# Substitutions in a minibinder against excinuclease ABC subunit A

The target was excinuclease ABC subunit A from Pseudomonadota.

Target sequence, possibly a single domain: MALISTVASAIVSAASPASARDAHLMFPIESALNTAAAQEKLDKGVKLYFGNQKHPNPVKVVGEWATNKKTNAFNKSDKEACEWVFLSAVLELQERARKEGGNAVIDIKSNYKNTETNSNTEYMCGAGNIMAGVALKGTVVKLGAK

Starting minibinder: DFAVDYGPNSTPEEDIYLFLKIVLMELREARSAGAAATRALKARIERAIAEFERNGSFPNLTAAQFERIKQRYKEIEEAEQ

Backbone model:
């Protein structure tokens, strides 16, 4: 009977971990924003403030938006995939800010699969078998003279 | 590189679909950049497939997921001939 139990456990373990990998990893925001891709693509006209980072008092608060992005992680390190997908989520928040007439996104935090992470320095990335995902939410505002 | 939106109830099957959608986007971009870029991307994908097959282990994929990726890549490649 132990052999039957062991086989059932091994079958479940082999199927479940491999088919369900979703490692919740923390990575530095600064390194993701300083890649060559980030330097090329970031909208310099929309400021970004993560977690409790200090920012000027807004003259207008527009509202909170969320973005949920996934990218190809096949044949990539978790760090490489996560940096790209984090950049993609940030770019969408900047695009939303422009669309709504804002010039900054404040209080940006991670909310991947309802796991909220409020950090000044790191973001959370869900690293899977073939996909990596980042979910961000942030408040679009209009800042005065900085 | 490309990224796509996903729903709050993302599943492993949805991940396979989204992955293949991204591979198609990457192939289209490489073709727009020219034959050399297309060859480089295809070689990278084929090398990764061969490496997974040679190692006999898929620590990050089930066998079923891997077979679906291979089959879809073949279909995309055939559509290009």
């Amino acid at each position: 009977m132990a052999l039957i139990s062991t086989v059932a456990s091994a079958i479940v373990s082999a199927a479940s971990p491999a088919s369900a990998r979703d490692a919740h990893l923390m990575f530095p925001i600064e390194s993701a924003l300083n890649t060559a891709a980030a330097q090329e693509k970031l909208d310099k006209g929309v400021k970004l403030y993560f977690g409790n980072q200090k920012h000027p008092n807004p003259v207008k608060v527009v509202g909170e938006w969320a973005t949920n992005k996934k990218t190809n992680a096949f044949n990539k390190s978790d760090k490489e995939a996560c940096e790209w997908v984090f950049l993609s989520a940030v770019l969408e928040l900047q695009e939303r800010a422009r669309k709504e007439g804002g010039n900054a996104v404040i209080d940006i935090k991670s909310n991947y699969k309802n796991t909220e992470t409020n950090s000044n320095t790191e973001y959370m990335c869900g690293a899977g078998n073939i996909m990596a995902g980042v979910a961000l939410k942030g408040t679009v505002v209009k800042l005065g003279a900085k | 590189d490309f990224a796509v939106d996903y729903g709050p109830n993302s599943t492993p099957e949805e991940d396979i679909y989204l992955f293949l959608k991204i591979v198609l986007m990457e192939l289209r971009e490489a073709r727009s950049a020219g034959a050399a870029a297309t060859r480089a991307l295809k070689a990278r994908i084929e090398r990764a497939i061969a490496e997974f097959e040679r190692n006999g282990s898929f620590p990050n994929l089930t066998a079923a997921q891997f077979e679906r990726i291979k089959q879809r890549y073949k279909e995309i490649e055939e559509a290009e001939q």

Every structure and outcome here was predicted by computer, and none was measured in a lab.

Round 1. The substitutions F2P, A48L and N60G were made in the starting binder. F2 had formed backbone hydrogen bonds with target T71 and W84, A48 had rested against target F74, and N60 had only grazed the target. Predicted affinity decreased, and the starting design remained the current lead. The variant could not be placed reliably. Proline lacks a backbone NH and may have disturbed the bonding at position 2.

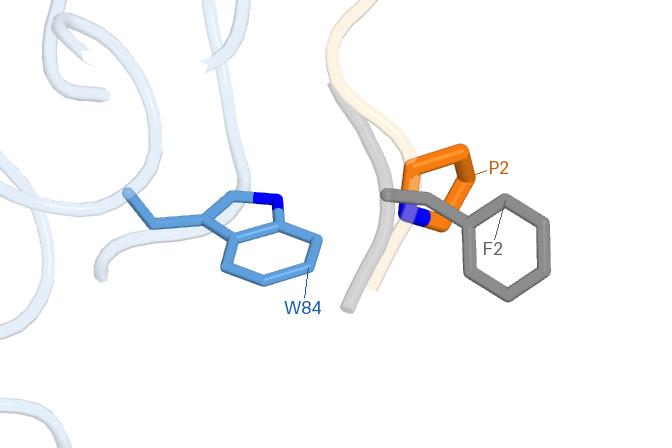
F2P near target W84, with the old side chain in gray, the new one in orange and the target in blue. Throughout, dashed lines are the polar contacts of just the one model drawn; only those that persist from model to model count as bonds in the text.

Round 2. A48V changed the helix 2 alanine beside target F74, while Q65K and I69V changed helix 3 residues with no lasting target contact. The variant ranked about level with the current lead and was not kept. None of the new residues held a contact, but binder R44 now lay against F74, perhaps making up for the alanine.

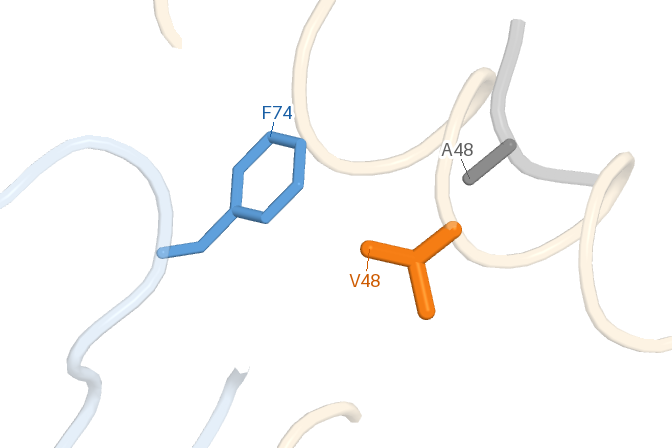
A48V near target F74, with the old binder overlaid on the new pose.

Round 3. A3D and V4W altered the binder's N-terminal loop, where A3 had touched target K69 and V4 had paired backbones with target K70. Predicted binding was much weaker, and no dependable pose emerged. An added charge or a bulky ring may fit poorly where two backbones run so close.

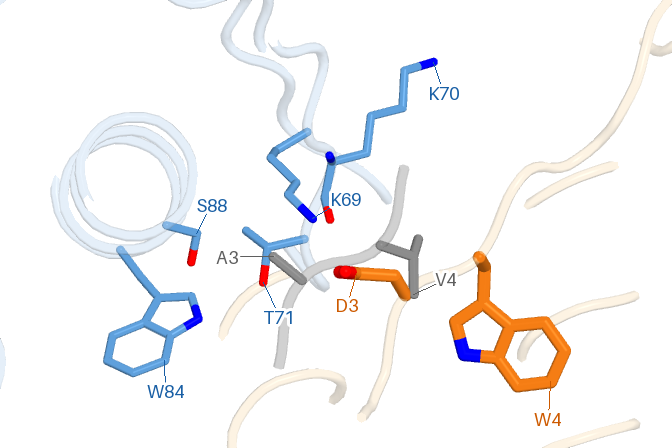
A3D and V4W overlaid on the earlier pose, near target K69, K70 and W84.

Round 4. A3L came with F19V and N60E. A3 had leaned on target K69, F19 in helix 1 had nestled among target N72, F74, I130 and M131, and N60 had been peripheral. This was a far poorer predicted binder, with an uncertain pose. Losing the F19 ring from a largely hydrophobic patch is a plausible cause, though it was not tested alone.

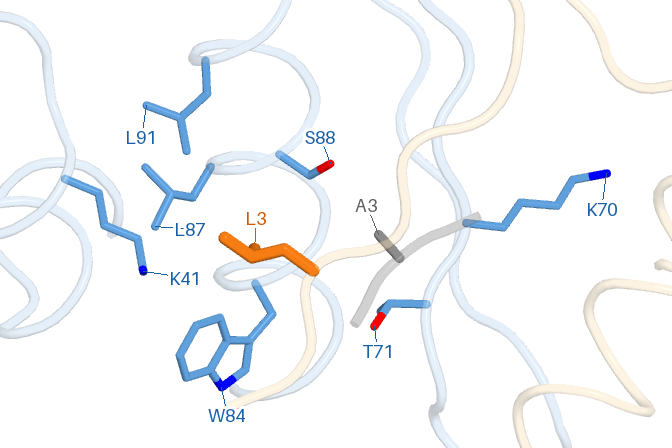
A3L near target K70, T71, W84 and L87.

Round 5. This round combined A3N, D5P and E26Q. A3 had touched target K69, D5 had formed a salt bridge with it despite the like charge of nearby target E92, and E26 had brushed target N72. The variant ranked far lower and had no trustworthy pose. Proline cannot make that salt bridge and may also have distorted the loop.

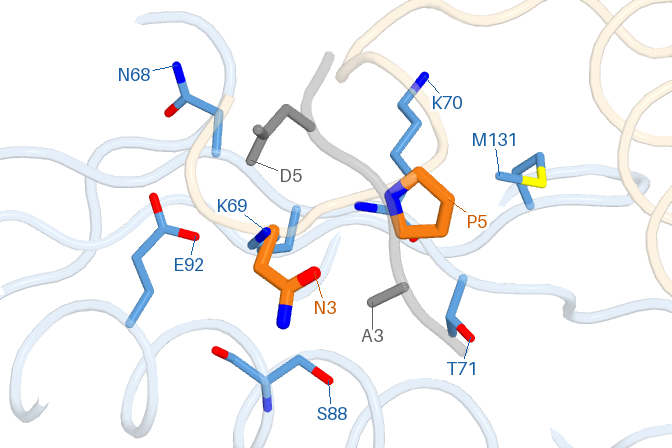
A3N and D5P overlaid on the earlier pose, near target K69, K70 and E92.

Round 6. Y6T, D15F and I16V were tried together. Y6 had paired backbones with target N68 and lain against N68, K69, K70 and Y112. In helix 1, D15 had formed a salt bridge with target K70 and touched M131, while I16 had skimmed I130. Predicted affinity decreased sharply. The new contacts were uncertain, but removing both an aromatic ring and a negative charge from around target K70 probably hurt.

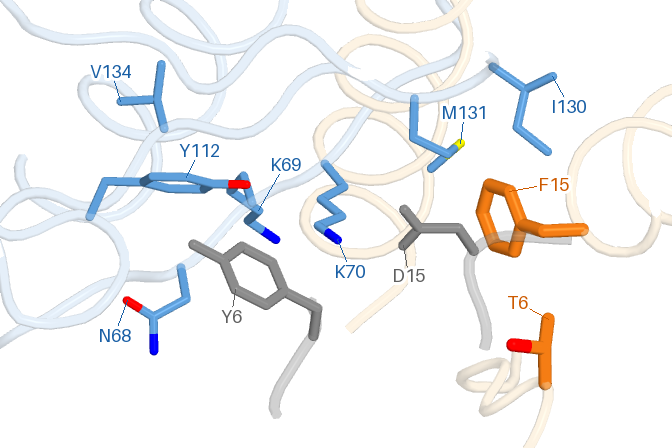
Y6T and D15F overlaid on the earlier pose, near target N68, K70, Y112 and M131.

Round 7. V4K replaced the valine whose backbone bonded to target K70, and R44K replaced a helix 2 residue with no stable contact. By the model, the variant was less likely to bind. Its pose was unresolved, though a new positive charge near target K69 and K70 could have been repelled.

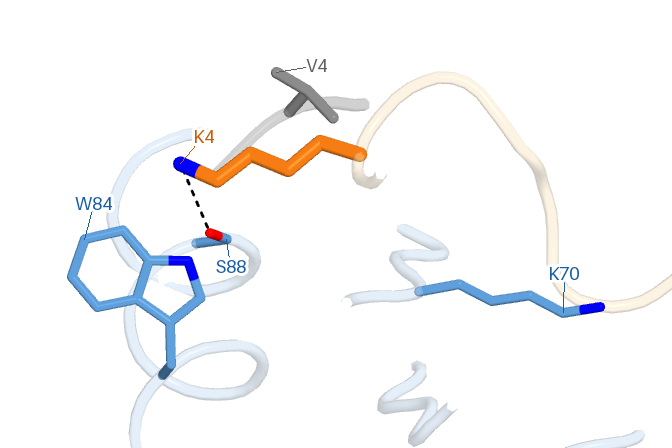
V4K near target K70, W84 and S88.

Round 8. S10D changed a loop serine hydrogen-bonded to target K70, and I22V shortened a helix 1 residue lying against target T71 and M131. Predicted affinity increased, and this variant became the current lead. D10 formed a salt bridge with target K70 and touched K113, V22 sat against target N72, and binder Y6 lost contact with target Y112. A second carboxylate beside K70 is an appealing explanation, but V22 may share the credit.

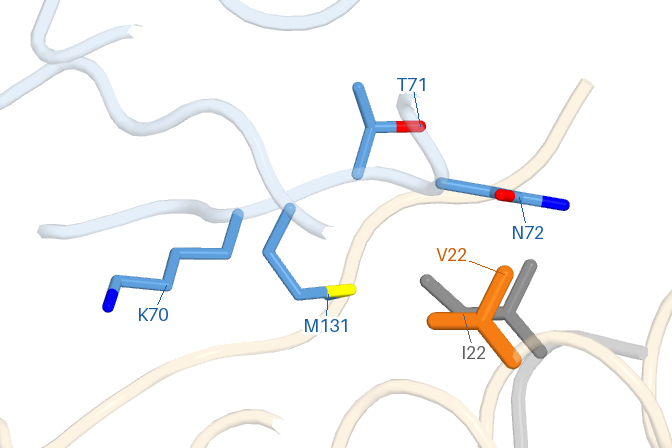
I22V near target T71, N72 and M131.

Round 9. F2L was paired with E26D. In the current lead, F2 had a backbone hydrogen bond to target T71, and E26 touched and hydrogen-bonded to target N72. Predicted binding was weaker. L2 kept its bond, but D26 lost its hold on N72, probably because aspartate is one carbon shorter. The pose also shifted, with binder L61 replacing F52 against target I130.

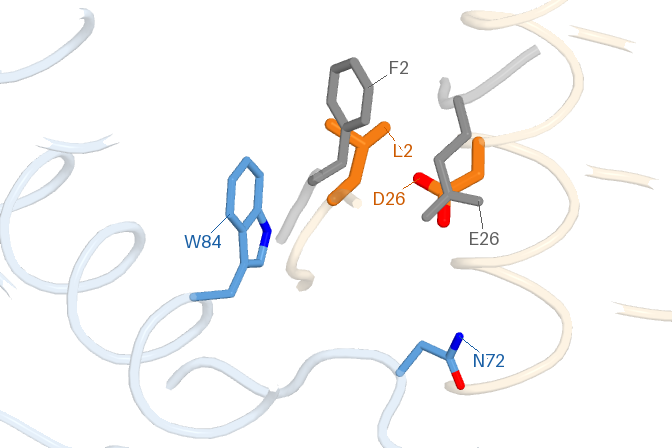
F2L and E26D near target W84 and N72.

Round 10. K42M in helix 2, and R68D and E77M in helix 3, all replaced residues without a persistent target contact. The result was a far better predicted binder and became the current lead. The new side chains made no stable contacts either, but the pose moved. Binder I16 reached target V12, binder F66 replaced F52 on target I130, and binder K70 met target F74. Direct contacts at the substituted sites do not explain the gain, which may reflect altered helix packing or a more negative overall charge.

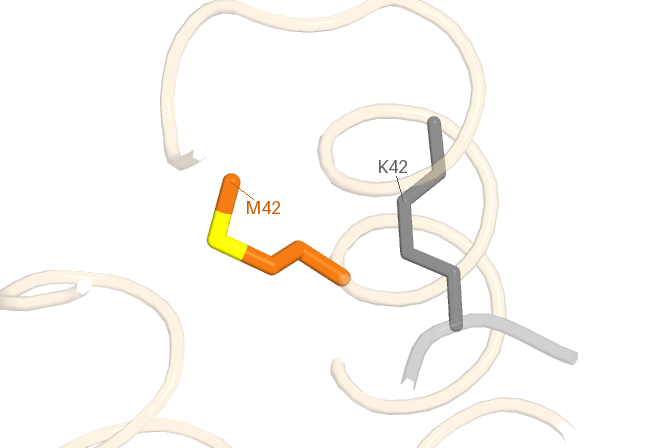
K42M, with the old binder overlaid on the new pose and no target residue close enough to draw.

Round 11. V4D and D5Q changed the loop residues that supplied a backbone bond to target K70 and a salt bridge to target K69. The variant ranked lower. Both interactions disappeared, leaving D4 and Q5 in only glancing contact, which suggests that the loop had loosened.

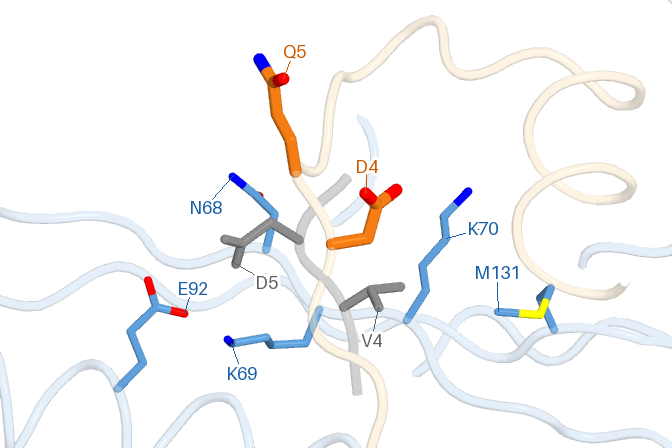
V4D and D5Q near target N68, K69, K70 and E92.

Round 12. The substitutions were V4A, L18K and K74E. V4 had bonded to the backbone of target K70, L18 had grazed target K70 and M131, and binder K74 had brushed target F74 and N75. Predicted affinity decreased steeply. A4 kept the backbone bond and E74 settled against N75, but binder D15 and F66 lost their respective contacts with target M131 and I130. A lysine at position 18 may be ill suited to sit near a methionine and another lysine.

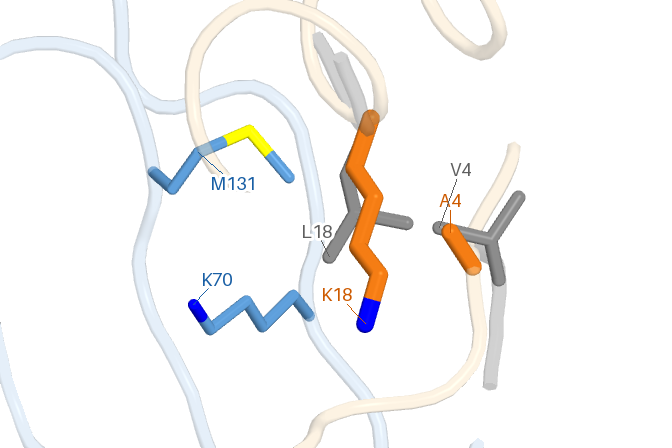
V4A and L18K near target K70 and M131.

Round 13. Y6Q, E26S and K70F involved three separate contacts. Y6 had lain along target N68, K69 and K70, E26 had hydrogen-bonded to target N72, and the binder's own K70 had rested on target F74. The model made this variant much less likely to bind and gave it no reliable pose. Glutamine lacks tyrosine's broad ring and serine probably could not reach N72, in line with rounds 6 and 9.

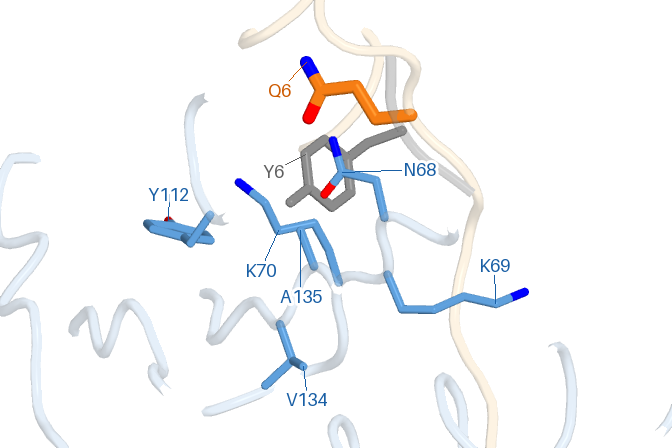
Y6Q near target N68, K69, K70 and Y112.

Round 14. F19Y added a hydroxyl to the ring among target N72, F74, I130 and M131, while E13D and N60D changed residues lacking regular contacts. This was a poorer predicted binder. Y19 kept the same neighbours, while binder I16 came away from target V12. The hydroxyl may be costly to bury, but the contacts do not settle the cause.

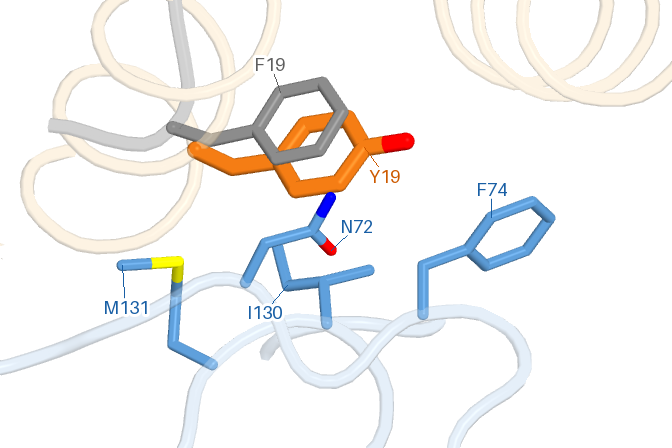
F19Y among target N72, F74, I130 and M131.

Round 15. D1V, F19V and Y73T came together. D1 had formed a salt bridge with target K76 and touched W84, F19 had occupied its hydrophobic patch, and Y73 in helix 3 had hydrogen-bonded to target N72 and touched F74. Predicted binding was far weaker. V1 traded the salt bridge for packing against target K41, W84, L87 and S88. V19 kept its neighbours, and T73 kept F74 but lost the hydrogen bond. Smaller side chains probably filled the space less well than the rings, despite new contacts from binder V23 and E26.

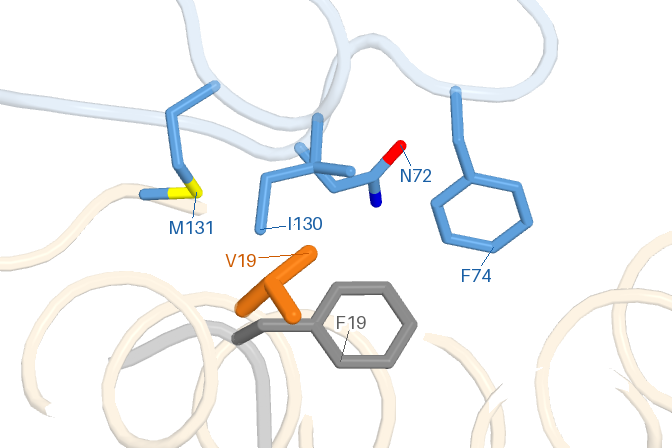
F19V among target N72, F74, I130 and M131.

Round 16. V4D returned, this time with F58L and L61I. V4 had paired with the backbone of target K70, while the other two sat in a loop with no consistent contact. The variant ranked lower. D4 kept the pairing here and I61 gained a backbone bond to target A14, although binder I16 lost target V12. Aspartate favors an extended backbone less than valine does, which might have mattered in both V4D variants.

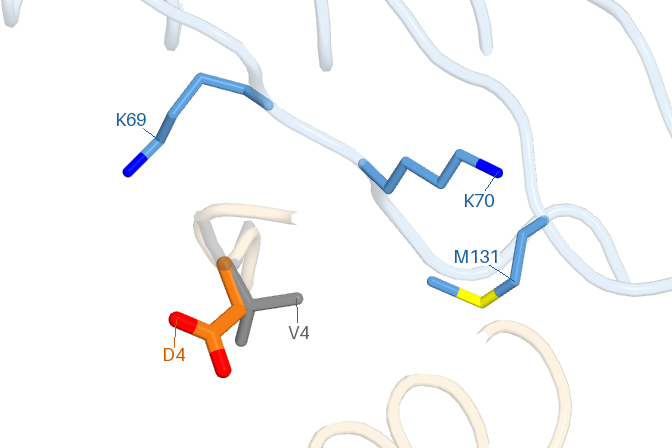
V4D near target K69, K70 and M131.

Round 17. D1L replaced the aspartate that engaged target K76 and W84, and L61K changed a loop residue with no lasting contact. Predicted affinity was essentially unchanged, and the current lead stayed. L1 lay against target K41, W84, L87 and S88, K61 found no partner, and binder I16 left target V12. Hydrophobic packing may have offset the lost salt bridge, which hints that the drop in round 15 owed more to the missing rings.

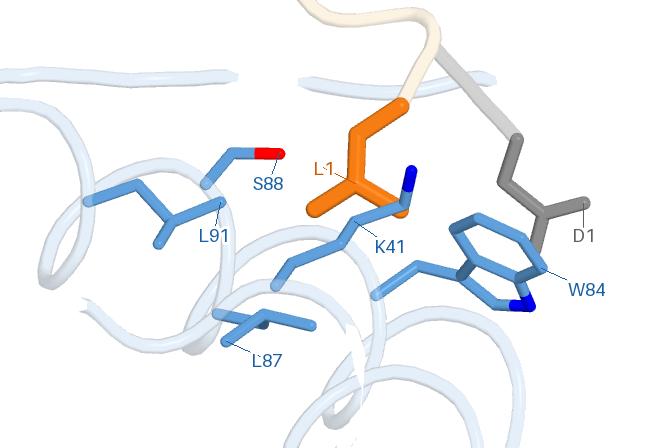
D1L near target K41, W84, L87 and S88, with the old binder overlaid on the new pose.

Round 18. I16L changed the residue touching target V12, and K74W changed the binder lysine at the fringe of target F74 and N75. The variant ranked about the same and was not adopted. L16 moved to target A14 and A15, and W74 rested against F74 and N75. This rearranged packing apparently offered no net benefit.

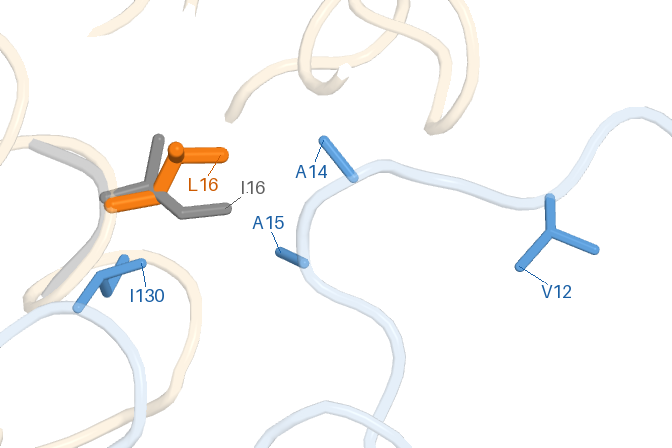
I16L near target V12, A14, A15 and I130.

The best design overall came from round 10. It carried S10D, I22V, K42M, R68D and E77M, ranked far higher than the start, and had a confidently predicted interface.

Final sequence: DFAVDYGPNDTPEEDIYLFLKVVLMELREARSAGAAATRALMARIERAIAEFERNGSFPNLTAAQFEDIKQRYKEIMEAEQ

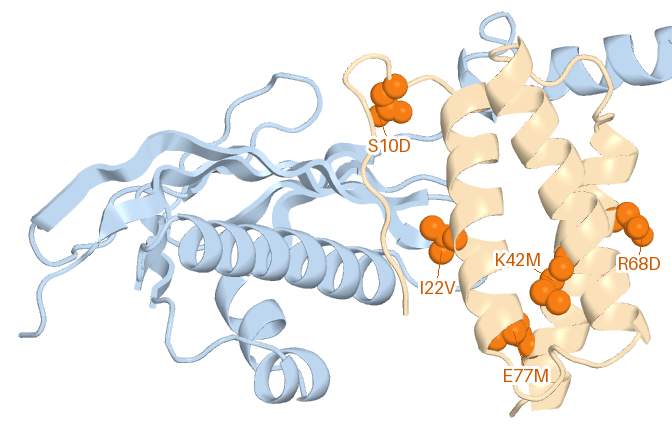
The final complex, with the target in pale blue, the binder in pale orange and the side chains that differ from the start as orange spheres.

The predictions favor a binder whose N-terminal loop pairs its backbone with target N68 to T71. The best design kept a small alanine at binder position 3, valine at 4 and an aromatic ring at 6. Its acidic side chains met the target's lysines, with D5 facing K69 and both D10 and D15 facing K70. Position 1 appeared more forgiving, accepting either aspartate for target K76 or leucine for the surface around target W84.

Around target N72, F74, I130 and M131, the predictions favor phenylalanine at binder position 19, tyrosine at 73 and a glutamate at 26 long enough to reach N72, with supporting packing from binder V22, F66 and K70. They disfavor variants that put proline in the N-terminal loop, charge position 4, place lysine at 18, shorten E26 or remove the rings at 6, 19 and 73. Residues outside the interface also deserve attention, since the largest predicted gain came from them. Every round changed several residues at once, so each of these single-position preferences remains an inference.